Antibody side-chain swaps against the protease Prp

The target is ribosomal processing cysteine protease Prp from Eubacteriales: MIQITIYKKPDNQYKGFQVIGHADSVEEGADLVCCSVSVLTINLVNSLDTFTDDEFEVTEQEELGLVQVTFKNPLSDKALLLMDSFDLGVHSIEEQYDIWLKVITREV

The starting antibody Fv, with heavy (HC) and light (LC) chains each numbered sequentially: VH: QVQLVQSGAEVKKPGSSVKVSCKASGGTFDDDSYHWVRQAPGQGLEYLGYIWPFNDFTNYNEKFKGRVTITADKSTSTAYMELSSLRSEDTAVYYCARDGPSKYNDKLAYWGQGTMVTVSS VL: DVVMTQSPLSLPVTLGQPASISCRSSQSLEGHLLPKYLYWFQQRPGQSPRRLIYKVSDRDSGVPDRFSGSGSGTDFTLKISRVEAEDVGVYYCMQSRHDPYTFGQGTKLEIK

Predicted starting complex, target first:
Amino acid sequence: MIQITIYKKPDNQYKGFQVIGHADSVEEGADLVCCSVSVLTINLVNSLDTFTDDEFEVTEQEELGLVQVTFKNPLSDKALLLMDSFDLGVHSIEEQYDIWLKVITREV
Amino acid sequence: QVQLVQSGAEVKKPGSSVKVSCKASGGTFDDDSYHWVRQAPGQGLEYLGYIWPFNDFTNYNEKFKGRVTITADKSTSTAYMELSSLRSEDTAVYYCARDGPSKYNDKLAYWGQGTMVTVSS
Amino acid sequence: DVVMTQSPLSLPVTLGQPASISCRSSQSLEGHLLPKYLYWFQQRPGQSPRRLIYKVSDRDSGVPDRFSGSGSGTDFTLKISRVEAEDVGVYYCMQSRHDPYTFGQGTKLEIK
């Protein structure tokens, strides 16, 4: 199972996120979910770097299926849009494939 | 400026445990990962693992899994590394390190002074 | 584990002459994210390691411009254009692309 945790502050601002895990099944849906989450995650991190001046930290551990991000400051409008887009995309995947993907929002 | 100050040298017997502290000052403690690296006398550097204090996520080098525990205390801005079932080959200087201020892949930018751990009978 | 192989392991250099250290990884360090995953550290005698270079070629603050890093894939190089007495120490490459992070064996730079 893949778990995505989106971290928000009490004022509803994004503080970070963590993507971790693999779909361990060889079933057709499992590969689709792994690929879809990976593309959304990679695109998000690369877009934050390319299109924004926001400061953030990334840790990646391929063997764990891990990407985790901490935002160092309140998000710019561009970074907020990118995060809202990611949030929308991963919840859309979970809606159809919840046996392989769990999306959690945590207050920090 | 970020500074990392580690606890003092320790002499331990085989089979015991050691817990080394790393107090951070400057910056925001929760925002970056804290790493542990050791160096046996006359040897190179060996990575132990890290903690992300934000959510207490840890990842350990599999070589040390089961013997190493990395923790963080947000209230004191201090990271800890505990190594159990000590052997003579665990004699080393233990360093903590923290990521830098750049966007990403700014790993191990700041280093503590090191803590000598000697394991002898 | 990814093996990082440094060459040479011992590097005697005359003051003012250039020095070059090779680092080769057993697996490609290219990844899906844009950032580079290769670092260089210096450890002077009796001191903690100090990072010199991150992202293959980015110098840390306070690192002289006589230090430069380059490379891609599996092959990386640290160059010192004019070696000074303060450059004595051991140099390590490190990779952060694969779990666990791994260091090279070290290259001991000495002044002849």

All structures and binding effects here, however plausible, are computed predictions rather than measurements.

Round 1. HC S102V replaces a serine that only grazes target F56 and E57. Does it make a stronger binder, a weaker binder, or no change? Essentially no change is predicted. Valine also brushes target E55 and K72, but probably buries too little surface to matter. The starting design remains the running best.

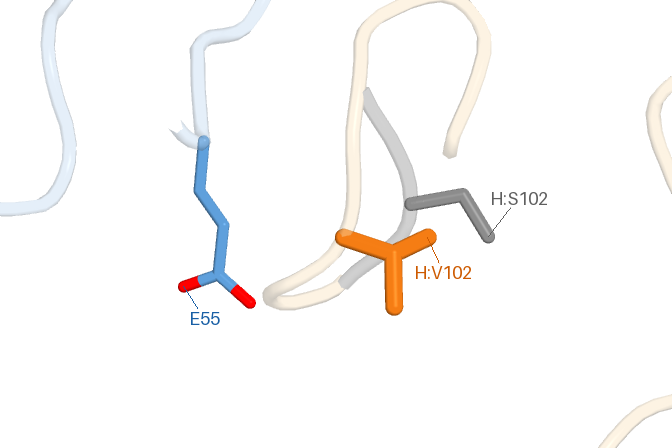
HC S102V beside target E55, with the old side chain gray, the new one orange and the target blue. Here and below, any dashes link polar atoms that lie close in one sampled model; only those that persist from model to model count as bonds in the text.

Round 2. HC Y104G removes a ring resting on target F56 and V58. Does binding go up, go down, or stay flat? Predicted binding goes up sharply, and this becomes the running best. Glycine forms a backbone-to-backbone hydrogen bond with target F56. Losing the side chain probably lets the loop pair with this target strand.

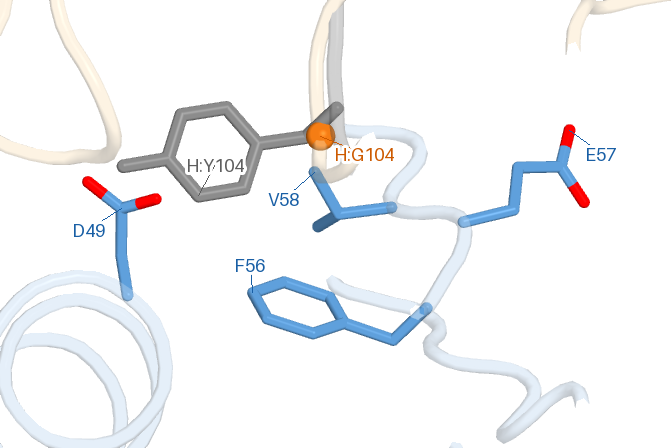
HC Y104G with target D49, F56, E57 and V58.

Round 3. HC D32A/P101V/G104P comes with LC Y37F. Beforehand, HC D32 forms a salt bridge with target K72, HC P101 skims target E55 and K72, HC G104 bonds to target F56, and LC Y37 hydrogen-bonds to target E60. How would these swaps change engagement? They weaken predicted engagement and are dropped. All three bonds disappear, although HC V101 makes its own backbone bond to target F56 and HC P104 lies against target D49, F56 and V58. The lost polar contacts may explain the decline, but no swap can be singled out.

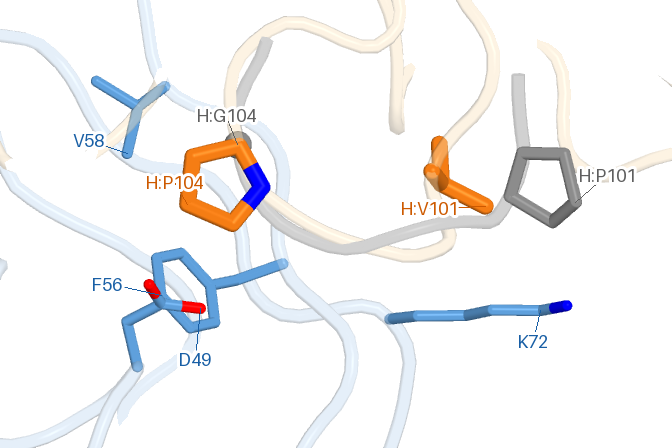
HC P101V/G104P with target D49, F56, V58 and K72.

Round 4. HC W52S replaces a tryptophan that covers target Q68, V69 and T70 and hydrogen-bonds to the last. Is it an upgrade over the running best? Yes, it is a predicted upgrade and is carried forward. Serine and HC N55 both gain hydrogen bonds to target Q68, while HC F54 trades target V108 for Q68. In this setting, the smaller residue may let its neighbors settle around the glutamine.

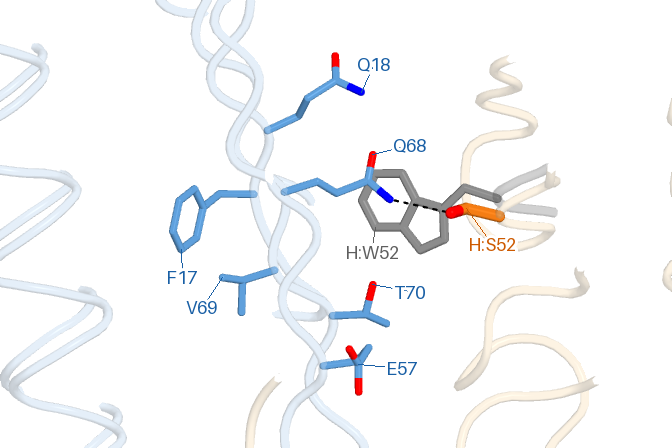
HC W52S with target Q68, V69, T70 and nearby residues.

Round 5. LC L33F enlarges a leucine lying against target I42, V45 and E60. Is it deleterious to binding? No, it is predicted to be about neutral, and leucine stays. The ring additionally reaches target T41, V58 and V67, but HC Y50 loses its hold on target Q61, perhaps offsetting the extra packing.

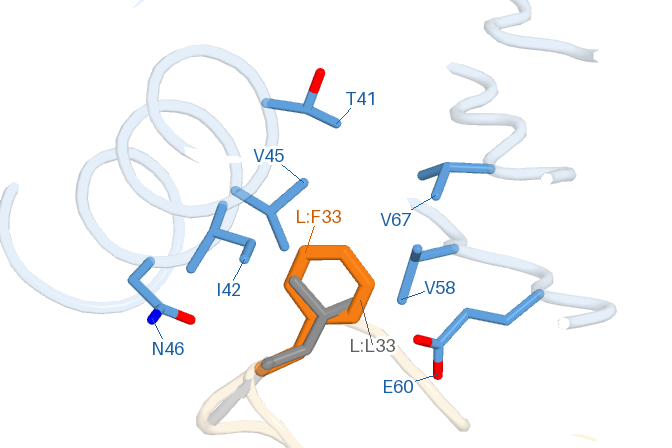
LC L33F with target T41, I42, V45, V58, E60 and V67.

Round 6. LC P35L replaces a proline that sits against target D49. Is the result a stronger binder, a weaker binder, or no change? The prediction is little change, so proline stays. Leucine meets target V58 instead. HC S33 gains hydrogen bonds to target E57 while HC Y50 and N59 lose contacts with target Q61, apparently an even trade.

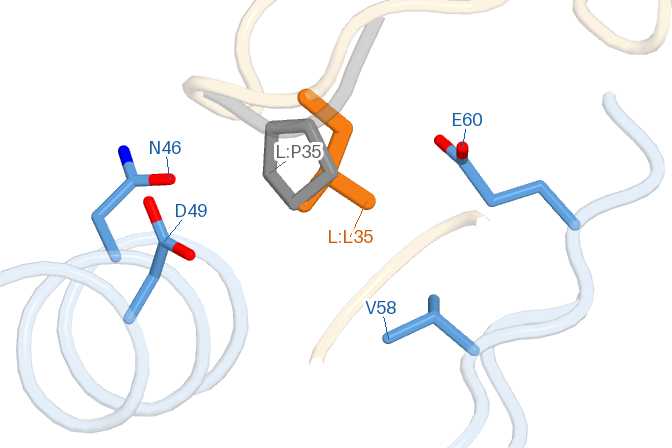
LC P35L with target N46, D49, V58 and E60.

Round 7. HC N55L replaces an asparagine hydrogen-bonded to target Y7 and Q68. Is binding up, down, or flat? Predicted binding is far down, and the swap is dropped. Leucine touches target Y7, Q68 and T70 and bonds to Y7 through its backbone, but its side chain cannot hydrogen-bond. HC Y50 also shifts from target Q61 to Q68. Nonpolar contact seems a poor substitute for the amide's bonds.

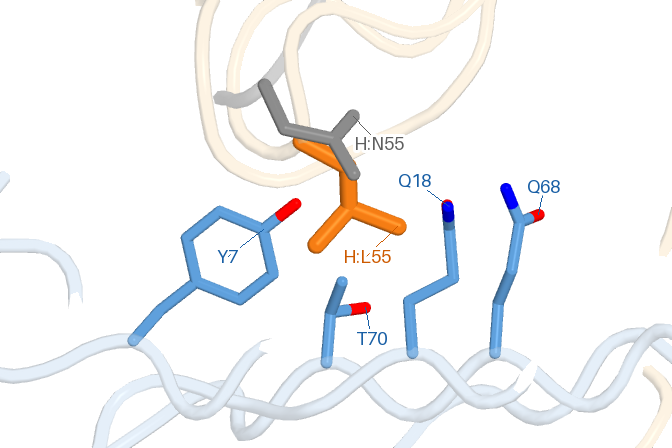
HC N55L with target Y7, Q18, Q68 and T70.

Round 8. The swaps are HC D31Y/F54W/G104R/N105K. In the running best, HC D31 pairs with target K15, HC F54 rests on target Y7, K15, Q68 and T70, HC G104 bonds to target F56, and HC N105 grazes target E57 and V58. How would engagement change? It is predicted to weaken, so none is kept. The larger side chains add packing, and HC R104 forms a salt bridge with target D49. However, the glycine's backbone bond goes, as do the salt bridges to target K15 and K72 and the HC N55 bond to target Y7. Together these losses may outweigh the added surface.

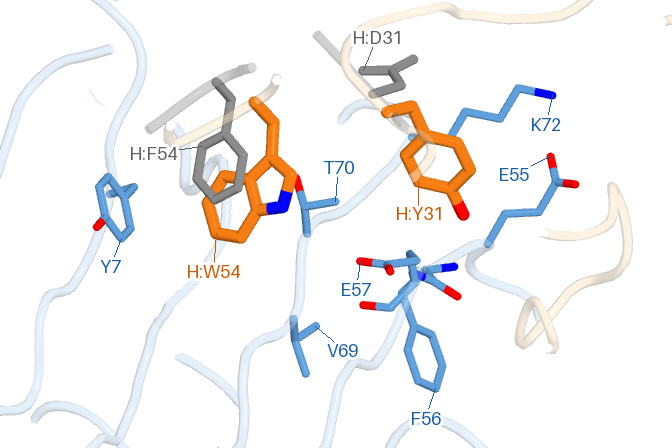
HC D31Y/F54W with target Y7, F56, E57, V69, T70 and K72.

Round 9. HC D31W replaces an aspartate that forms a salt bridge with target K15 and touches target K72. Is it an upgrade for binding? No, it is a predicted sideways move and is not kept. Tryptophan lies along target K9 and K15, and its backbone bonds to target T70. Packing against the lysines' hydrocarbon stems may make up for the lost charge pair.

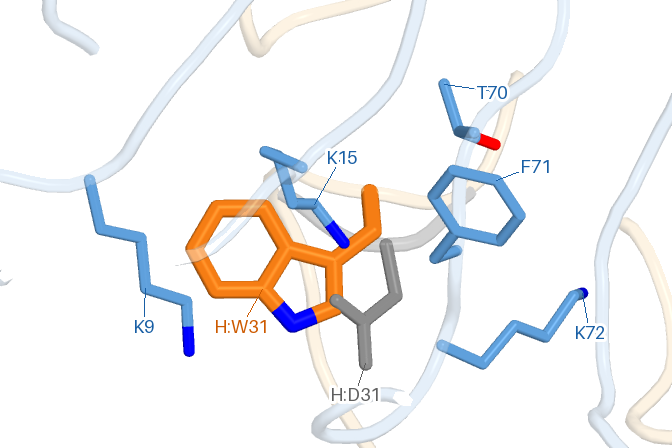
HC D31W with target K9, K15, T70, F71 and K72.

Round 10. HC D30W/N105K comes with LC L34D/D99S. Both old HC residues only skim the target. LC L34 touches target N46 and bonds to it through the backbone, while LC D99 bonds to target Q61 near the like-charged target E63. Is the set deleterious? Yes, it is predicted to harm binding and is dropped. HC W30 stays peripheral, HC K105 pairs with target E60, and LC S99 bonds to target Q61 and E63. LC D34 has no lasting contact, so losing its grip on target N46 is a plausible cause, though not an isolated one.

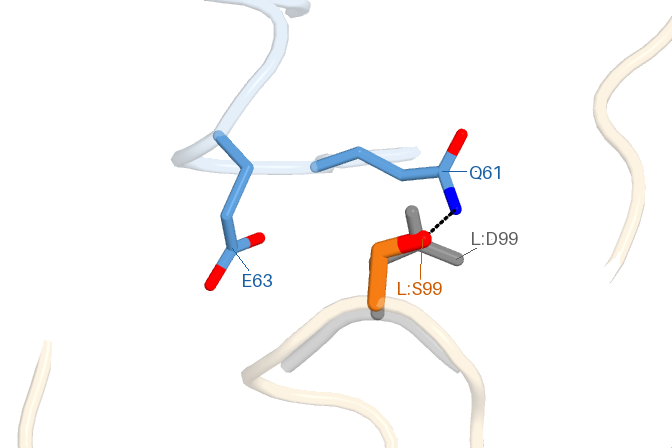
LC D99S with target Q61 and E63.

Round 11. LC H32P replaces a histidine that leans on target I42 and bonds through its backbone to target N46. Stronger binder, weaker binder, or no change? A stronger binder is predicted, and it becomes the running best. Proline keeps the same contacts, so these do not explain the gain. Its rigid ring may favor the loop's bound shape.

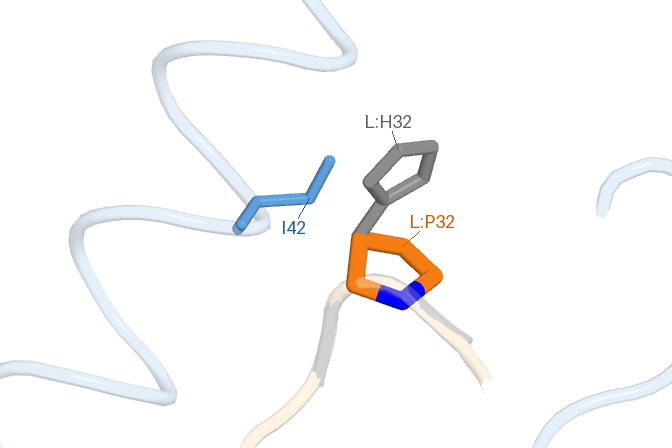
LC H32P beside target I42.

Round 12. LC L33F is now tried next to LC P32, where leucine still touches target I42, V45 and E60. Does binding move up, move down, or stay flat? It stays roughly flat in the prediction, and leucine remains. Phenylalanine adds target T41 and V67, but leucine may already cover this largely nonpolar patch well enough.

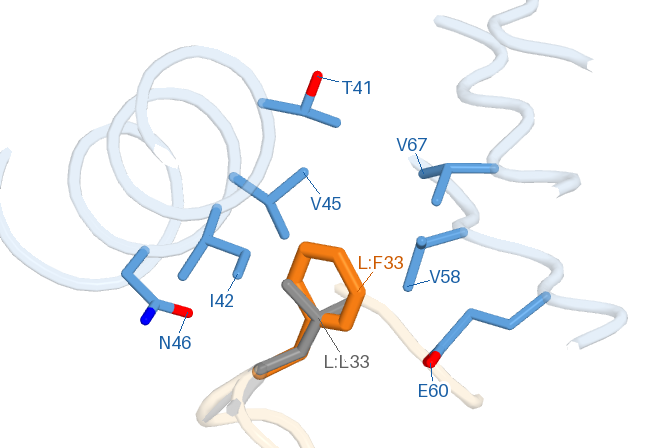
LC L33F with target T41, I42, V45, E60 and V67.

Round 13. HC S52W/F57L/D99T comes with LC L33F. Going in, HC S52 bonds to target Q68, HC F57 covers target Q18, I20 and L66, HC D99 sits against the like-charged target E57, and LC L33 touches target I42, V45 and E60. How would the set change engagement? It strengthens predicted engagement, and all four swaps are carried forward. The restored tryptophan now rests on target E57, T59 and T70 and bonds to T59. HC L57 retains only target L66, HC T99 touches target E57, and LC F33 again spreads across target helix and strands. Relief of charge repulsion may help, and might let tryptophan sit differently than it did before round 4, but the credit belongs to the combination.

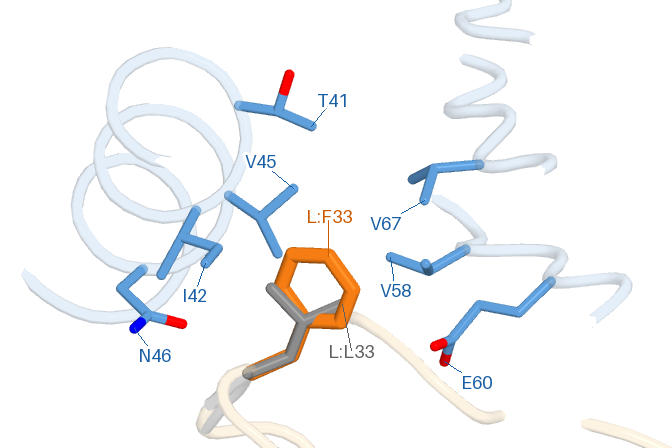
LC L33F with target T41, I42, V45, N46, V58, E60 and V67.

Round 14. LC P35Y replaces the proline resting on target D49. Is it an upgrade over the running best? No, predicted binding moves sideways, and proline stays. Tyrosine contacts target V45 and V58 and hydrogen-bonds to target E60, but LC F33 loses target T41 and V58. The two rings may compete for the same surface.

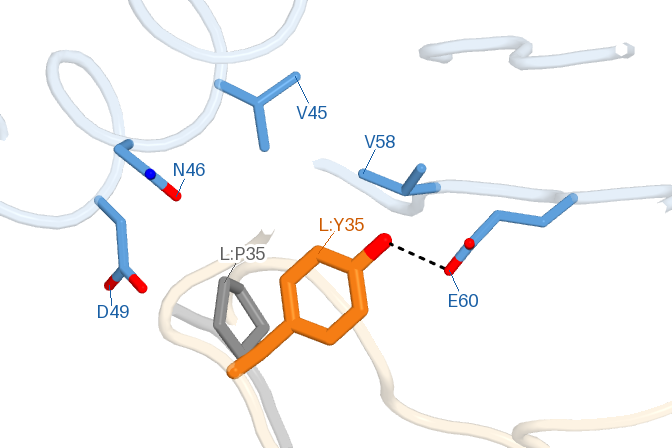
LC P35Y with target V45, N46, D49, V58 and E60.

Round 15. HC N55V/P101K/N105H comes with LC R97H. HC N55 bonds to target Y7 and Q68, HC P101 and N105 make only glancing contact, and LC R97 forms a salt bridge with target E62. Is the set deleterious to binding? Yes, the predicted loss is large, and it is dropped. HC V55 touches target Y7 without either hydrogen bond, and LC H97 scarcely reaches target E62. HC K101 stays peripheral, while HC H105 gains a bond to target E60. Losing the asparagine fits round 7, though the broken salt bridge and other changes may contribute.

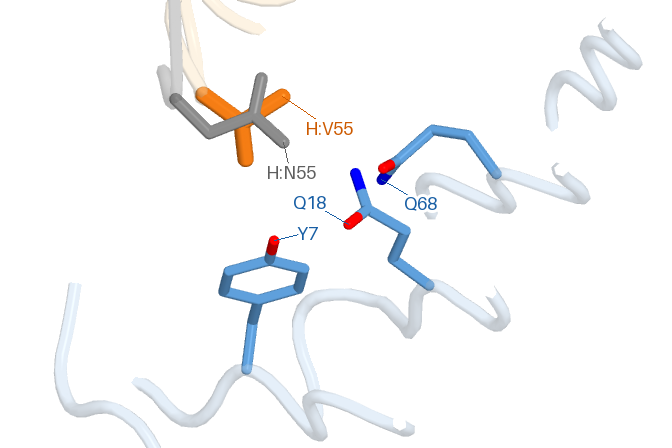
HC N55V with target Y7, Q18 and Q68.

The overall best comes from round 13 and is predicted to bind far better than the start. It carries HC F57L/D99T/Y104G and LC H32P/L33F, with HC 52 back at tryptophan: VH: QVQLVQSGAEVKKPGSSVKVSCKASGGTFDDDSYHWVRQAPGQGLEYLGYIWPFNDLTNYNEKFKGRVTITADKSTSTAYMELSSLRSEDTAVYYCARTGPSKGNDKLAYWGQGTMVTVSS VL: DVVMTQSPLSLPVTLGQPASISCRSSQSLEGPFLPKYLYWFQQRPGQSPRRLIYKVSDRDSGVPDRFSGSGSGTDFTLKISRVEAEDVGVYYCMQSRHDPYTFGQGTKLEIK

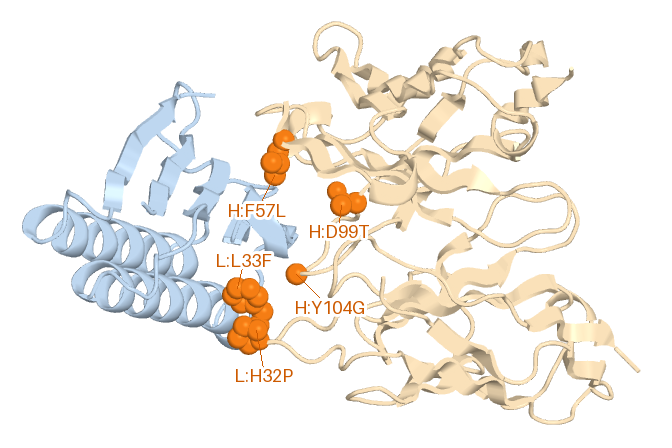
The final complex, with the target pale blue, the binder pale orange and side chains that differ from the start as orange spheres.

What does Prp want from a binder? The predictions most clearly favor glycine at HC 104, for backbone pairing with target F56, and asparagine at HC 55, for hydrogen bonds to target Y7 and Q68. Along the target helix, they favor proline at LC 32 and accept leucine or phenylalanine at LC 33. The preferred size at HC 52 appears to depend on its neighbors.

On the less certain evidence of grouped swaps, they favor an uncharged HC 99 beside target E57, LC L34 against target N46, acidic HC D32 opposite target K72, and basic LC R97 opposite target E62.

They argue against a nonpolar residue at HC 55, bulk at HC 104, and giving up several polar bonds for extra packing. Larger side chains alone at HC 31, HC 102, LC 33 or LC 35 bring no clear predicted gain.